Q: What is the target?

A: It is a bacterial protein of the MoaD/ThiS family, a group of small sulfur carriers.

Q: The target sequence is: MARVTLVVPLLLRELLGVPDGTAASFEAESLSEAMPALRRAFPKLAPHVWDETGALRKHVQVYVGEWNVRWSDVPDDVWHDGACVRVAMAVSGG

The starting design, an 84-residue minibinder, is: SEDEKIFALLFGLEEILQGGDKEKKLKKAEKASEKKDLDLFLSFLSKDNRDYVYEELKDVSKKEFKKYLDKAIKIAQKYVDKEN

A model of the two together, with the target as the first chain:
Amino acid sequence: MARVTLVVPLLLRELLGVPDGTAASFEAESLSEAMPALRRAFPKLAPHVWDETGALRKHVQVYVGEWNVRWSDVPDDVWHDGACVRVAMAVSGG
Amino acid sequence: SEDEKIFALLFGLEEILQGGDKEKKLKKAEKASEKKDLDLFLSFLSKDNRDYVYEELKDVSKKEFKKYLDKAIKIAQKYVDKEN
Repeated sequence: MARVTLVVPLLLRELLGVPDGTAASFEAESLSEAMPALRRAFPKLAPHVWDETGALRKHVQVYVGEWNVRWSDVPDDVWHDGACVRVAMAVSGG
Repeated sequence: SEDEKIFALLFGLEEILQGGDKEKKLKKAEKASEKKDLDLFLSFLSKDNRDYVYEELKDVSKKEFKKYLDKAIKIAQKYVDKEN
């Protein structure tokens, strides 16, 4: 079980429901459990990140550490306490 | 479904406000609201964000588009003010 920091674009913090000044975080056993865990922890955010089939929407990217989950097999050792999960806009999608 | 529309517009605003001079860029979104013009708002976006916002807003009336965009702009203004 690792507690990780969730970083989102500025305006999407409204979707997090966390108090101002509080770091957004969630816990998951592993990388494979991270997506379900994020959905449970931040239900207002999740529909805008993943579609109904569970696929990442085209306008967003998700990173664990430096690794892009859409295009990379993320190494297991990046999943640890204090790791960072970042949601970002897909700037080169076209 | 109102929340989904507003949040889709927030994704659009996040892209519009990238870089400096966020107040000037936010005024571009305000102009789209004044004109009730979804296509103008979409013209500021890259393809994938544009496609997403279009799919969420395509069936919304001009009056409802303005209402949702004004709410999204108010949220964005709050965060721009905090950053400054």

Where do they meet?

A: The target site combines a nonpolar stretch, including L11, L12 and L15, with a more polar area around H48, R57 and H59. The binder faces it with helices 1, 4 and 5. Every structure and binding outcome here is computed, with no measurement behind it. Each mutant is compared with the template, meaning the best design so far.

Q: What does Y79E do in binder helix 5?

A: It is computed to be unfavorable. The tyrosine rests against target L10 and L11 and hydrogen-bonds to target E14, whereas the mutant has no reliable placement. Glutamate removes the ring and may put a negative charge near that acidic target residue.

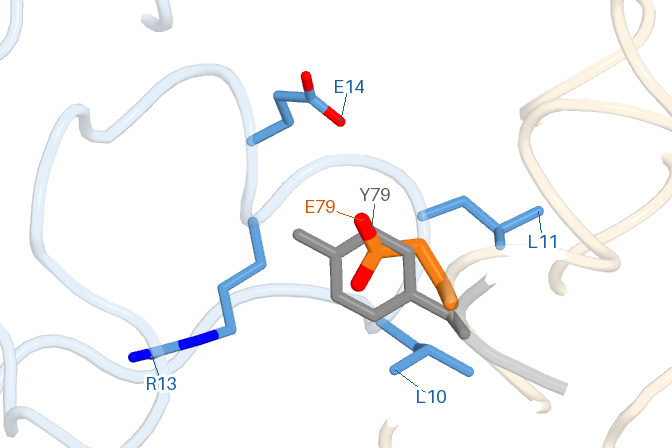
Y79E near target L10, L11, R13 and E14, with the old side chain gray, the new one orange and target residues blue. In every panel, a dashed line is a polar contact in that particular model; the text follows the consensus of the predictions, so the two can differ.

Q: And Y52Q, in helix 4?

A: That is a large predicted loss. Binder Y52 hydrogen-bonds to target H48 and lies against R57 and H59. With glutamine the modelled complex is uncertain, suggesting that a polar group alone cannot replace the ring's reach and surface.

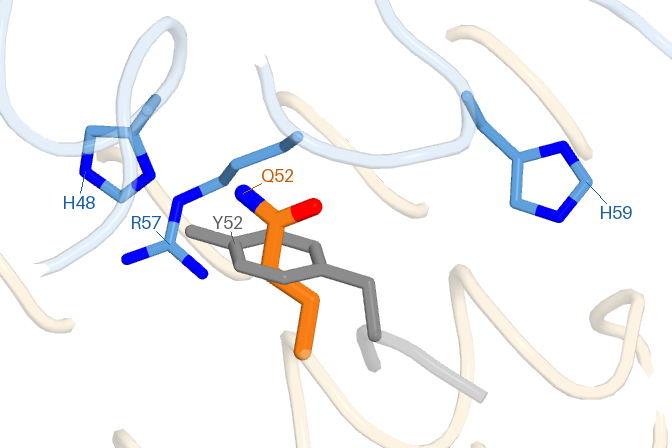
Y52Q beside target H48, R57 and H59.

Q: How does E14V fare in binder helix 1?

A: The prediction is a loss. Binder E14 touches target P9 and L11 and hydrogen-bonds to the L11 backbone. Valine's side chain cannot make that bond, which may be why the mutant cannot be placed with confidence.

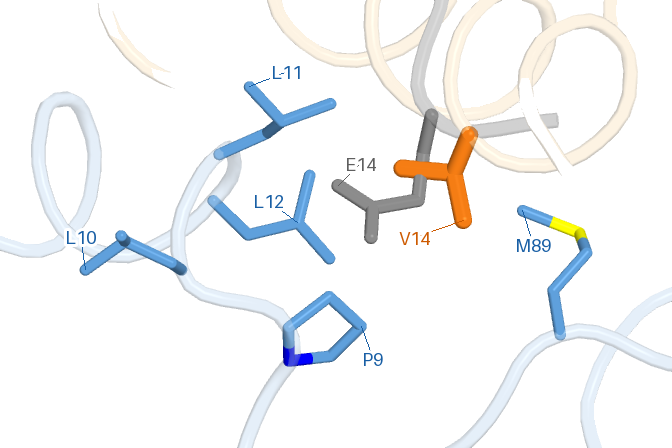
Binder E14V with target P9, L10, L11, L12 and M89.

Q: What about F11M, in the same helix?

A: It is computed to be strongly unfavorable. Binder F11 sits among target L12, H48, H59, V60 and M89, and no dependable arrangement emerges for the mutant. Methionine is also nonpolar, but its flexible chain probably fills this space less well than a flat ring.

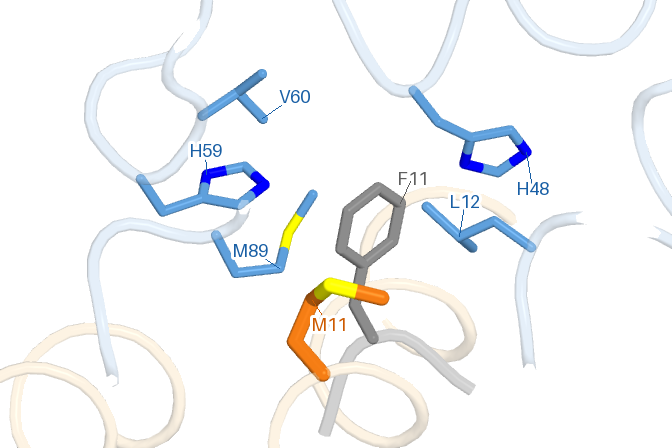
F11M among target L12, H48, H59, V60 and M89.

Q: One helical turn away, what does F7R do?

A: It brings a large predicted loss. Binder F7 leans on target L15 and H48, while the mutant's position is unresolved. Burying a charged arginine beside leucine is plausibly costly. The starting design is still the template.

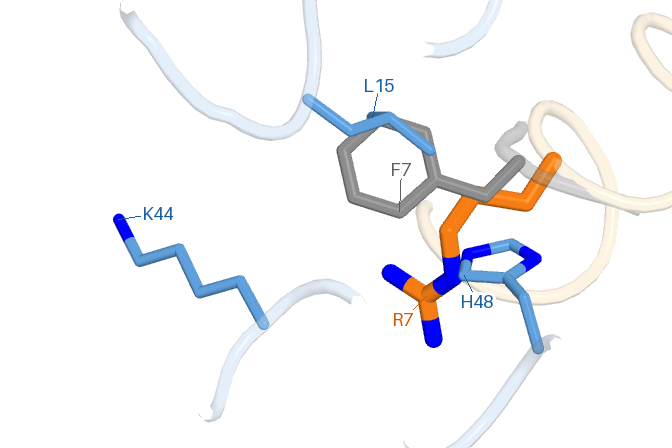
F7R near target L15, K44 and H48.

Q: What happens with E56F, in helix 4?

A: The predicted gain is large, and this mutant becomes the template. The glutamate has no consistent partner on the target, but phenylalanine lies against target H48 and R57. Their flat side-chain groups likely suit an aromatic neighbor. The gain comes even though target E14 loses its contact with binder I75 and its hydrogen bond to Y79.

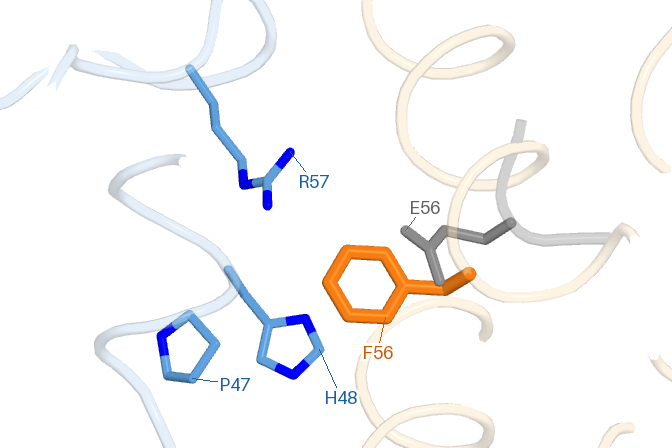
E56F beside target P47, H48 and R57.

Q: On that template, what does A76L do in helix 5?

A: It is computed to be highly unfavorable. Binder A76 touches target L11, and leucine leaves the complex poorly defined. The gap may have room for little more than a methyl group.

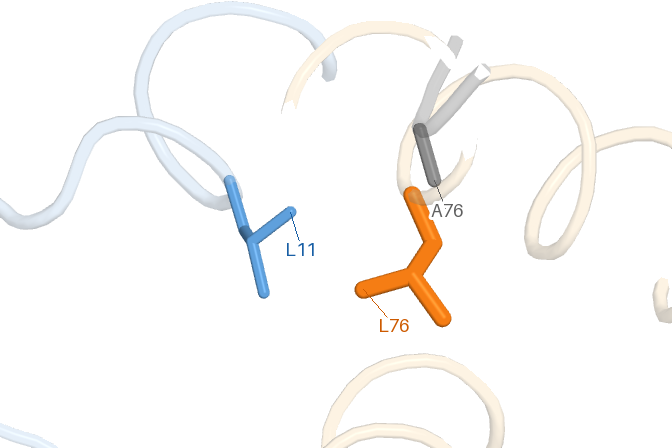
A76L next to target L11.

Q: And F56R, in helix 4?

A: A large loss is predicted, so F56 stays. The ring covers target H48 and R57, whereas the arginine mutant has no trustworthy pose. Repulsion from R57 may add to the cost of removing the ring; neither charged residue tried here matches phenylalanine.

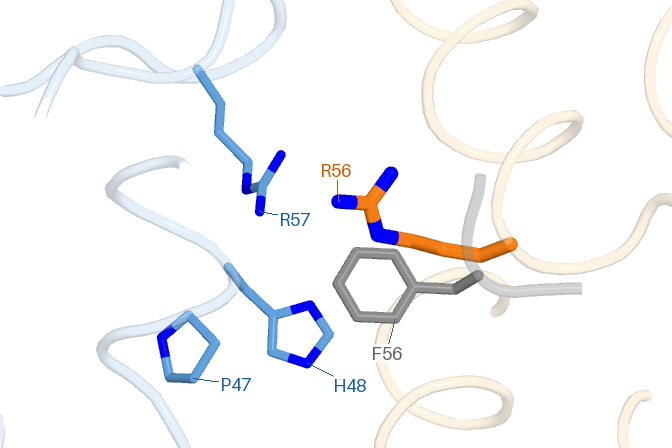
F56R with target P47, H48 and R57.

Q: How about D48Y, in the same helix?

A: This substitution is computed to be unfavorable. Both side chains touch target K58 and H59, but tyrosine lacks a negative charge that may complement the lysine. Elsewhere, some contacts form, including binder L17 with target L11, and others disappear, including the salt bridge from binder D3 to target K44.

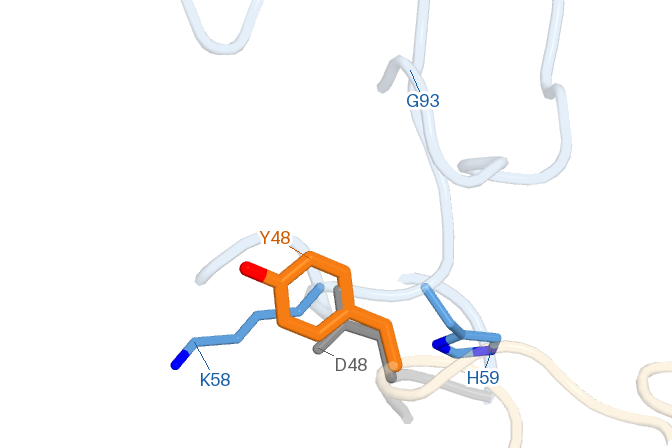
D48Y near target K58, H59 and G93.

Q: What does F7W give in helix 1?

A: It gives a predicted loss. In this template, binder F7 reaches target L12, L15, L16, K44, L45 and H48. Tryptophan, though larger, loses L12 and L16, and binder I6 parts from target L15. Helix 5 regains contacts with target E14, but the bulkier ring appears to fit less well.

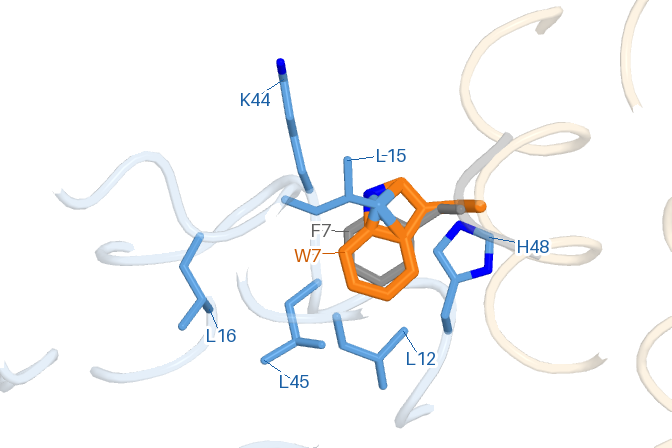
F7W among target L12, L15, L16, K44, L45 and H48.

Q: And L10Y, also in binder helix 1?

A: That is computed to be very unfavorable. Binder L10 nestles against target L11, L12 and L15, and the mutant cannot be reliably positioned. This leucine patch probably accommodates a rigid ring with a polar tip poorly.

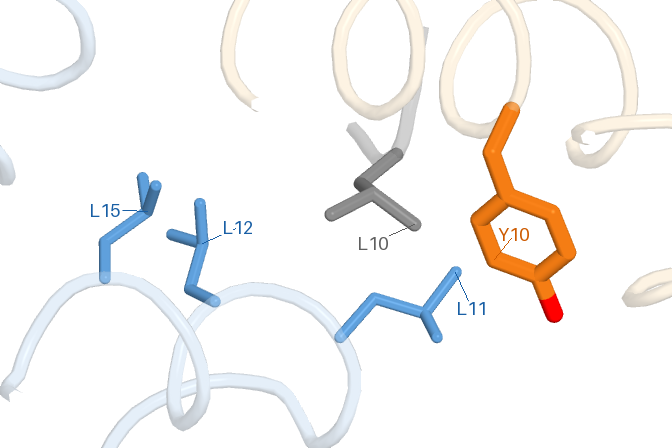
Binder L10Y beside target L11, L12 and L15.

Q: What about E4S, near the start of that helix?

A: It is a predicted gain and is carried forward. Binder E4 only grazes target P47 and H48, and serine just brushes H48. These faint contacts do not explain the improvement.

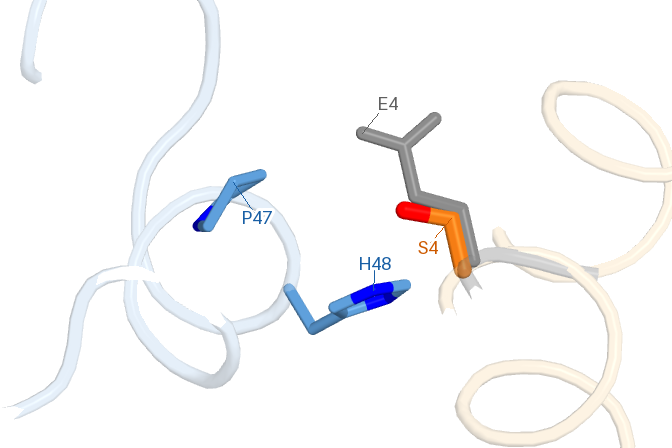
E4S near target P47 and H48.

Q: How does E14N in the binder compare with this template?

A: It comes out as a predicted loss. Asparagine still touches target L11 and M89, but loses P9 and the hydrogen bond to the L11 backbone. Binder A76 also separates from target L11. Together with E14V, this suggests that glutamate's reach and hydrogen bonding both matter.

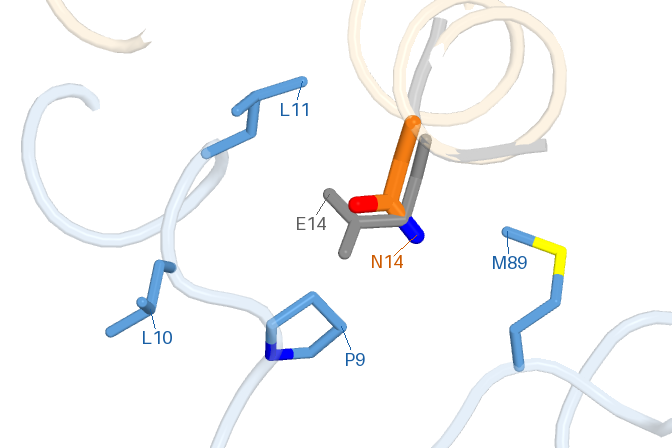
Binder E14N with target P9, L10, L11 and M89.

Q: What does Y79E do with S4 and F56 present?

A: It is computed to be roughly neutral, and the template keeps Y79. Glutamate retains the contacts with target L10 and L11, although it approaches the similarly charged target D20. The tyrosine here already lacks its hydrogen bond to target E14, which may be why replacing it costs less than in the starting design.

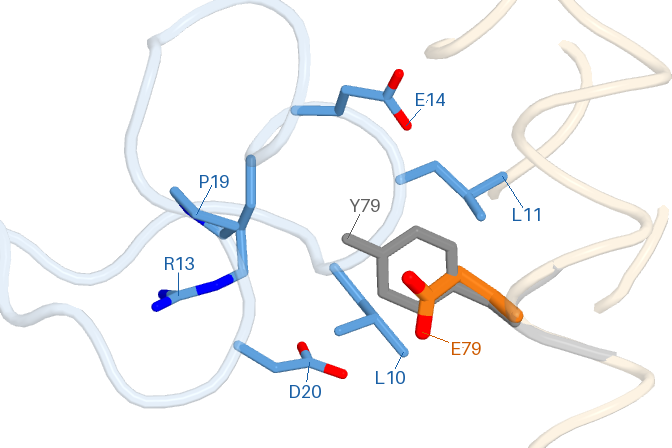
Y79E near target L10, L11, R13, E14, P19 and D20.

Q: And Y52L, in helix 4?

A: The predicted loss is large. Binder Y52 fits against target H48, R57 and H59 and hydrogen-bonds to H48; with leucine, no convincing complex emerges. Since glutamine also fares badly, the site seems to favor a ring and a hydroxyl together.

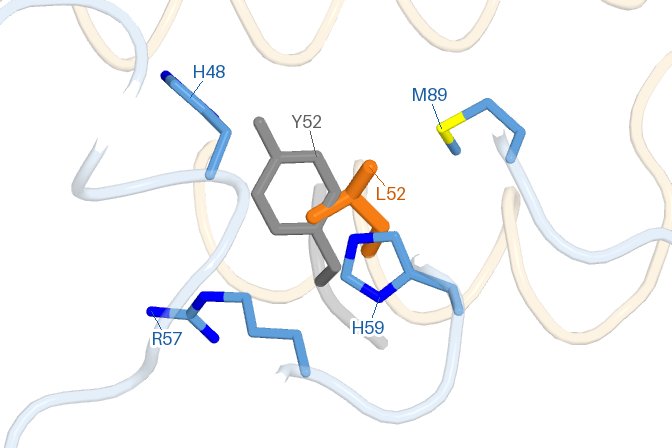
Y52L beside target H48, R57, H59 and M89.

Q: What is the effect of F11I, in helix 1?

A: It is computed to be strongly unfavorable. Isoleucine keeps target L12 and M89 but no longer reaches H48, H59 or V60, and binder E14 trades target M89 for A90. As with methionine, nonpolar character seems insufficient without the ring's size and shape.

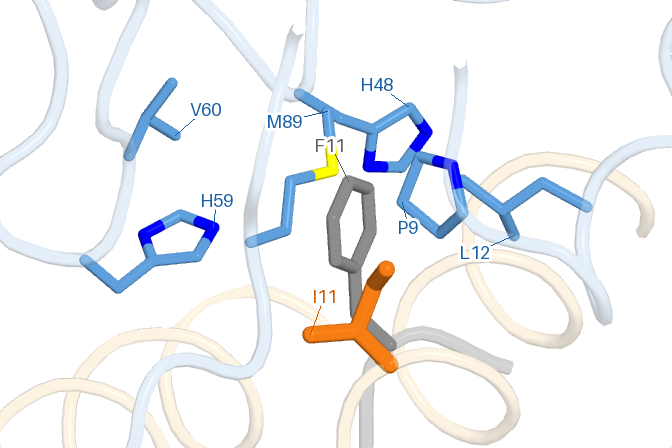
F11I among target P9, L12, H48, H59, V60 and M89.

Q: How does L10F fare at the neighboring binder position?

A: It produces a large predicted loss. Phenylalanine keeps target L11 but gives up L12 and L15, and the binder shifts. Binder F11 and Q18 now meet target V91, while binder F7 loses target L16 and K44. Tyrosine's hydroxyl is therefore unlikely to be the whole problem in L10Y, as the ring itself seems to fit poorly.

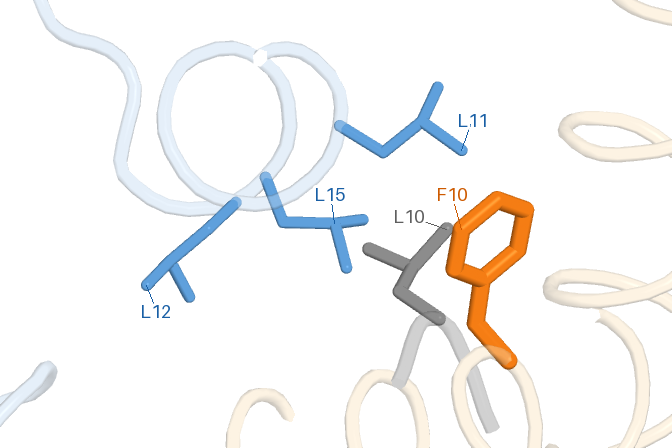
Binder L10F with target L11, L12 and L15.

Q: And L10R, at the same position?

A: This is computed to be highly unfavorable too. Arginine touches target L11 and forms a salt bridge with target E14, but leaves L12 and L15. The binder moves, with its I6 and F7 losing some of their original partners. The charge pair apparently cannot make up for the disturbed nonpolar packing.

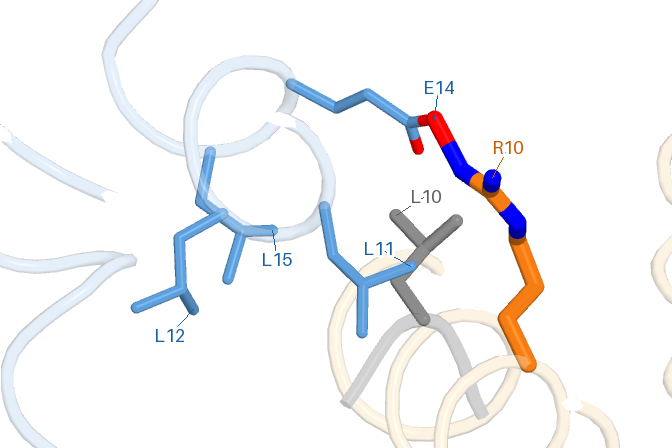
Binder L10R beside target L11, L12, E14 and L15.

Q: What does F7I do in helix 1?

A: It is computed to be favorable and joins the template. Isoleucine keeps target L12, L15, K44 and H48 while giving up L16 and L45, so broader contact does not account for the gain. Given the results for tryptophan and arginine, a compact nonpolar side chain may simply sit more comfortably here.

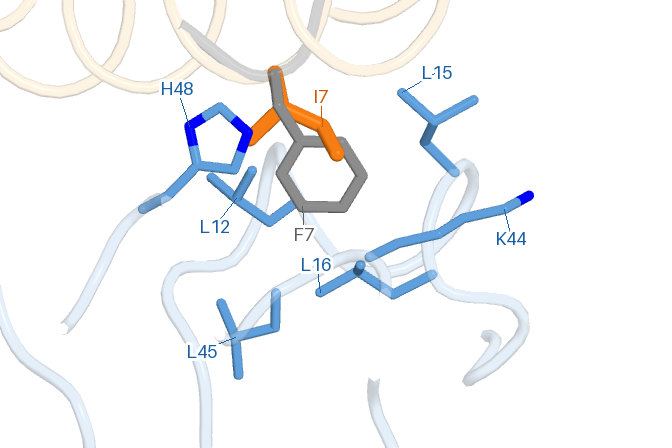
F7I among target L12, L15, L16, K44, L45 and H48.

Q: Which design is best overall?

A: The mutant carrying E4S, F7I and E56F, which shows a large predicted gain over the start and a confidently modelled interface. Its sequence is: SEDSKIIALLFGLEEILQGGDKEKKLKKAEKASEKKDLDLFLSFLSKDNRDYVYEFLKDVSKKEFKKYLDKAIKIAQKYVDKEN

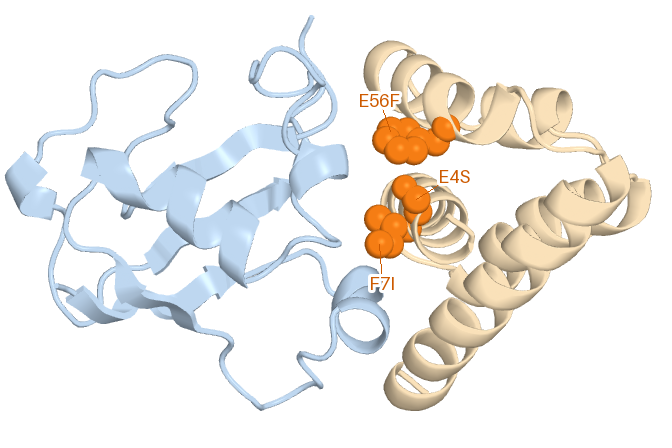
The final complex, with the target pale blue, the binder pale orange and the side chains from E4S, F7I and E56F as orange spheres.

Q: What does this target want from a binder?

A: In binder helix 1, the predictions favor nonpolar side chains of particular shapes: isoleucine at 7 and leucine at 10 against the target's leucine patch, and phenylalanine at 11 reaching toward target H48, H59 and V60. Glutamate is preferred at binder position 14, where it hydrogen-bonds to the backbone of target L10 and L11 in the final model. In that model, binder S4 also hydrogen-bonds to target H48.

In helix 4, they favor the aromatic Y52 and F56 against target H48 and R57, with E56F giving the largest predicted gain of any substitution. Binder D48 is preferred over tyrosine beside target K58. In helix 5, a small A76 suits target L11, while the value of Y79 depends on the template. Salt bridges join binder D3, E55 and K78 to target K44, R57 and E14 respectively, though no mutant isolates their worth.

The predictions argue against arginine at binder positions 7, 10 and 56, extra bulk at 7, 10 and 76, shortening the glutamate at 14, and removing the rings at 11, 52 and 56.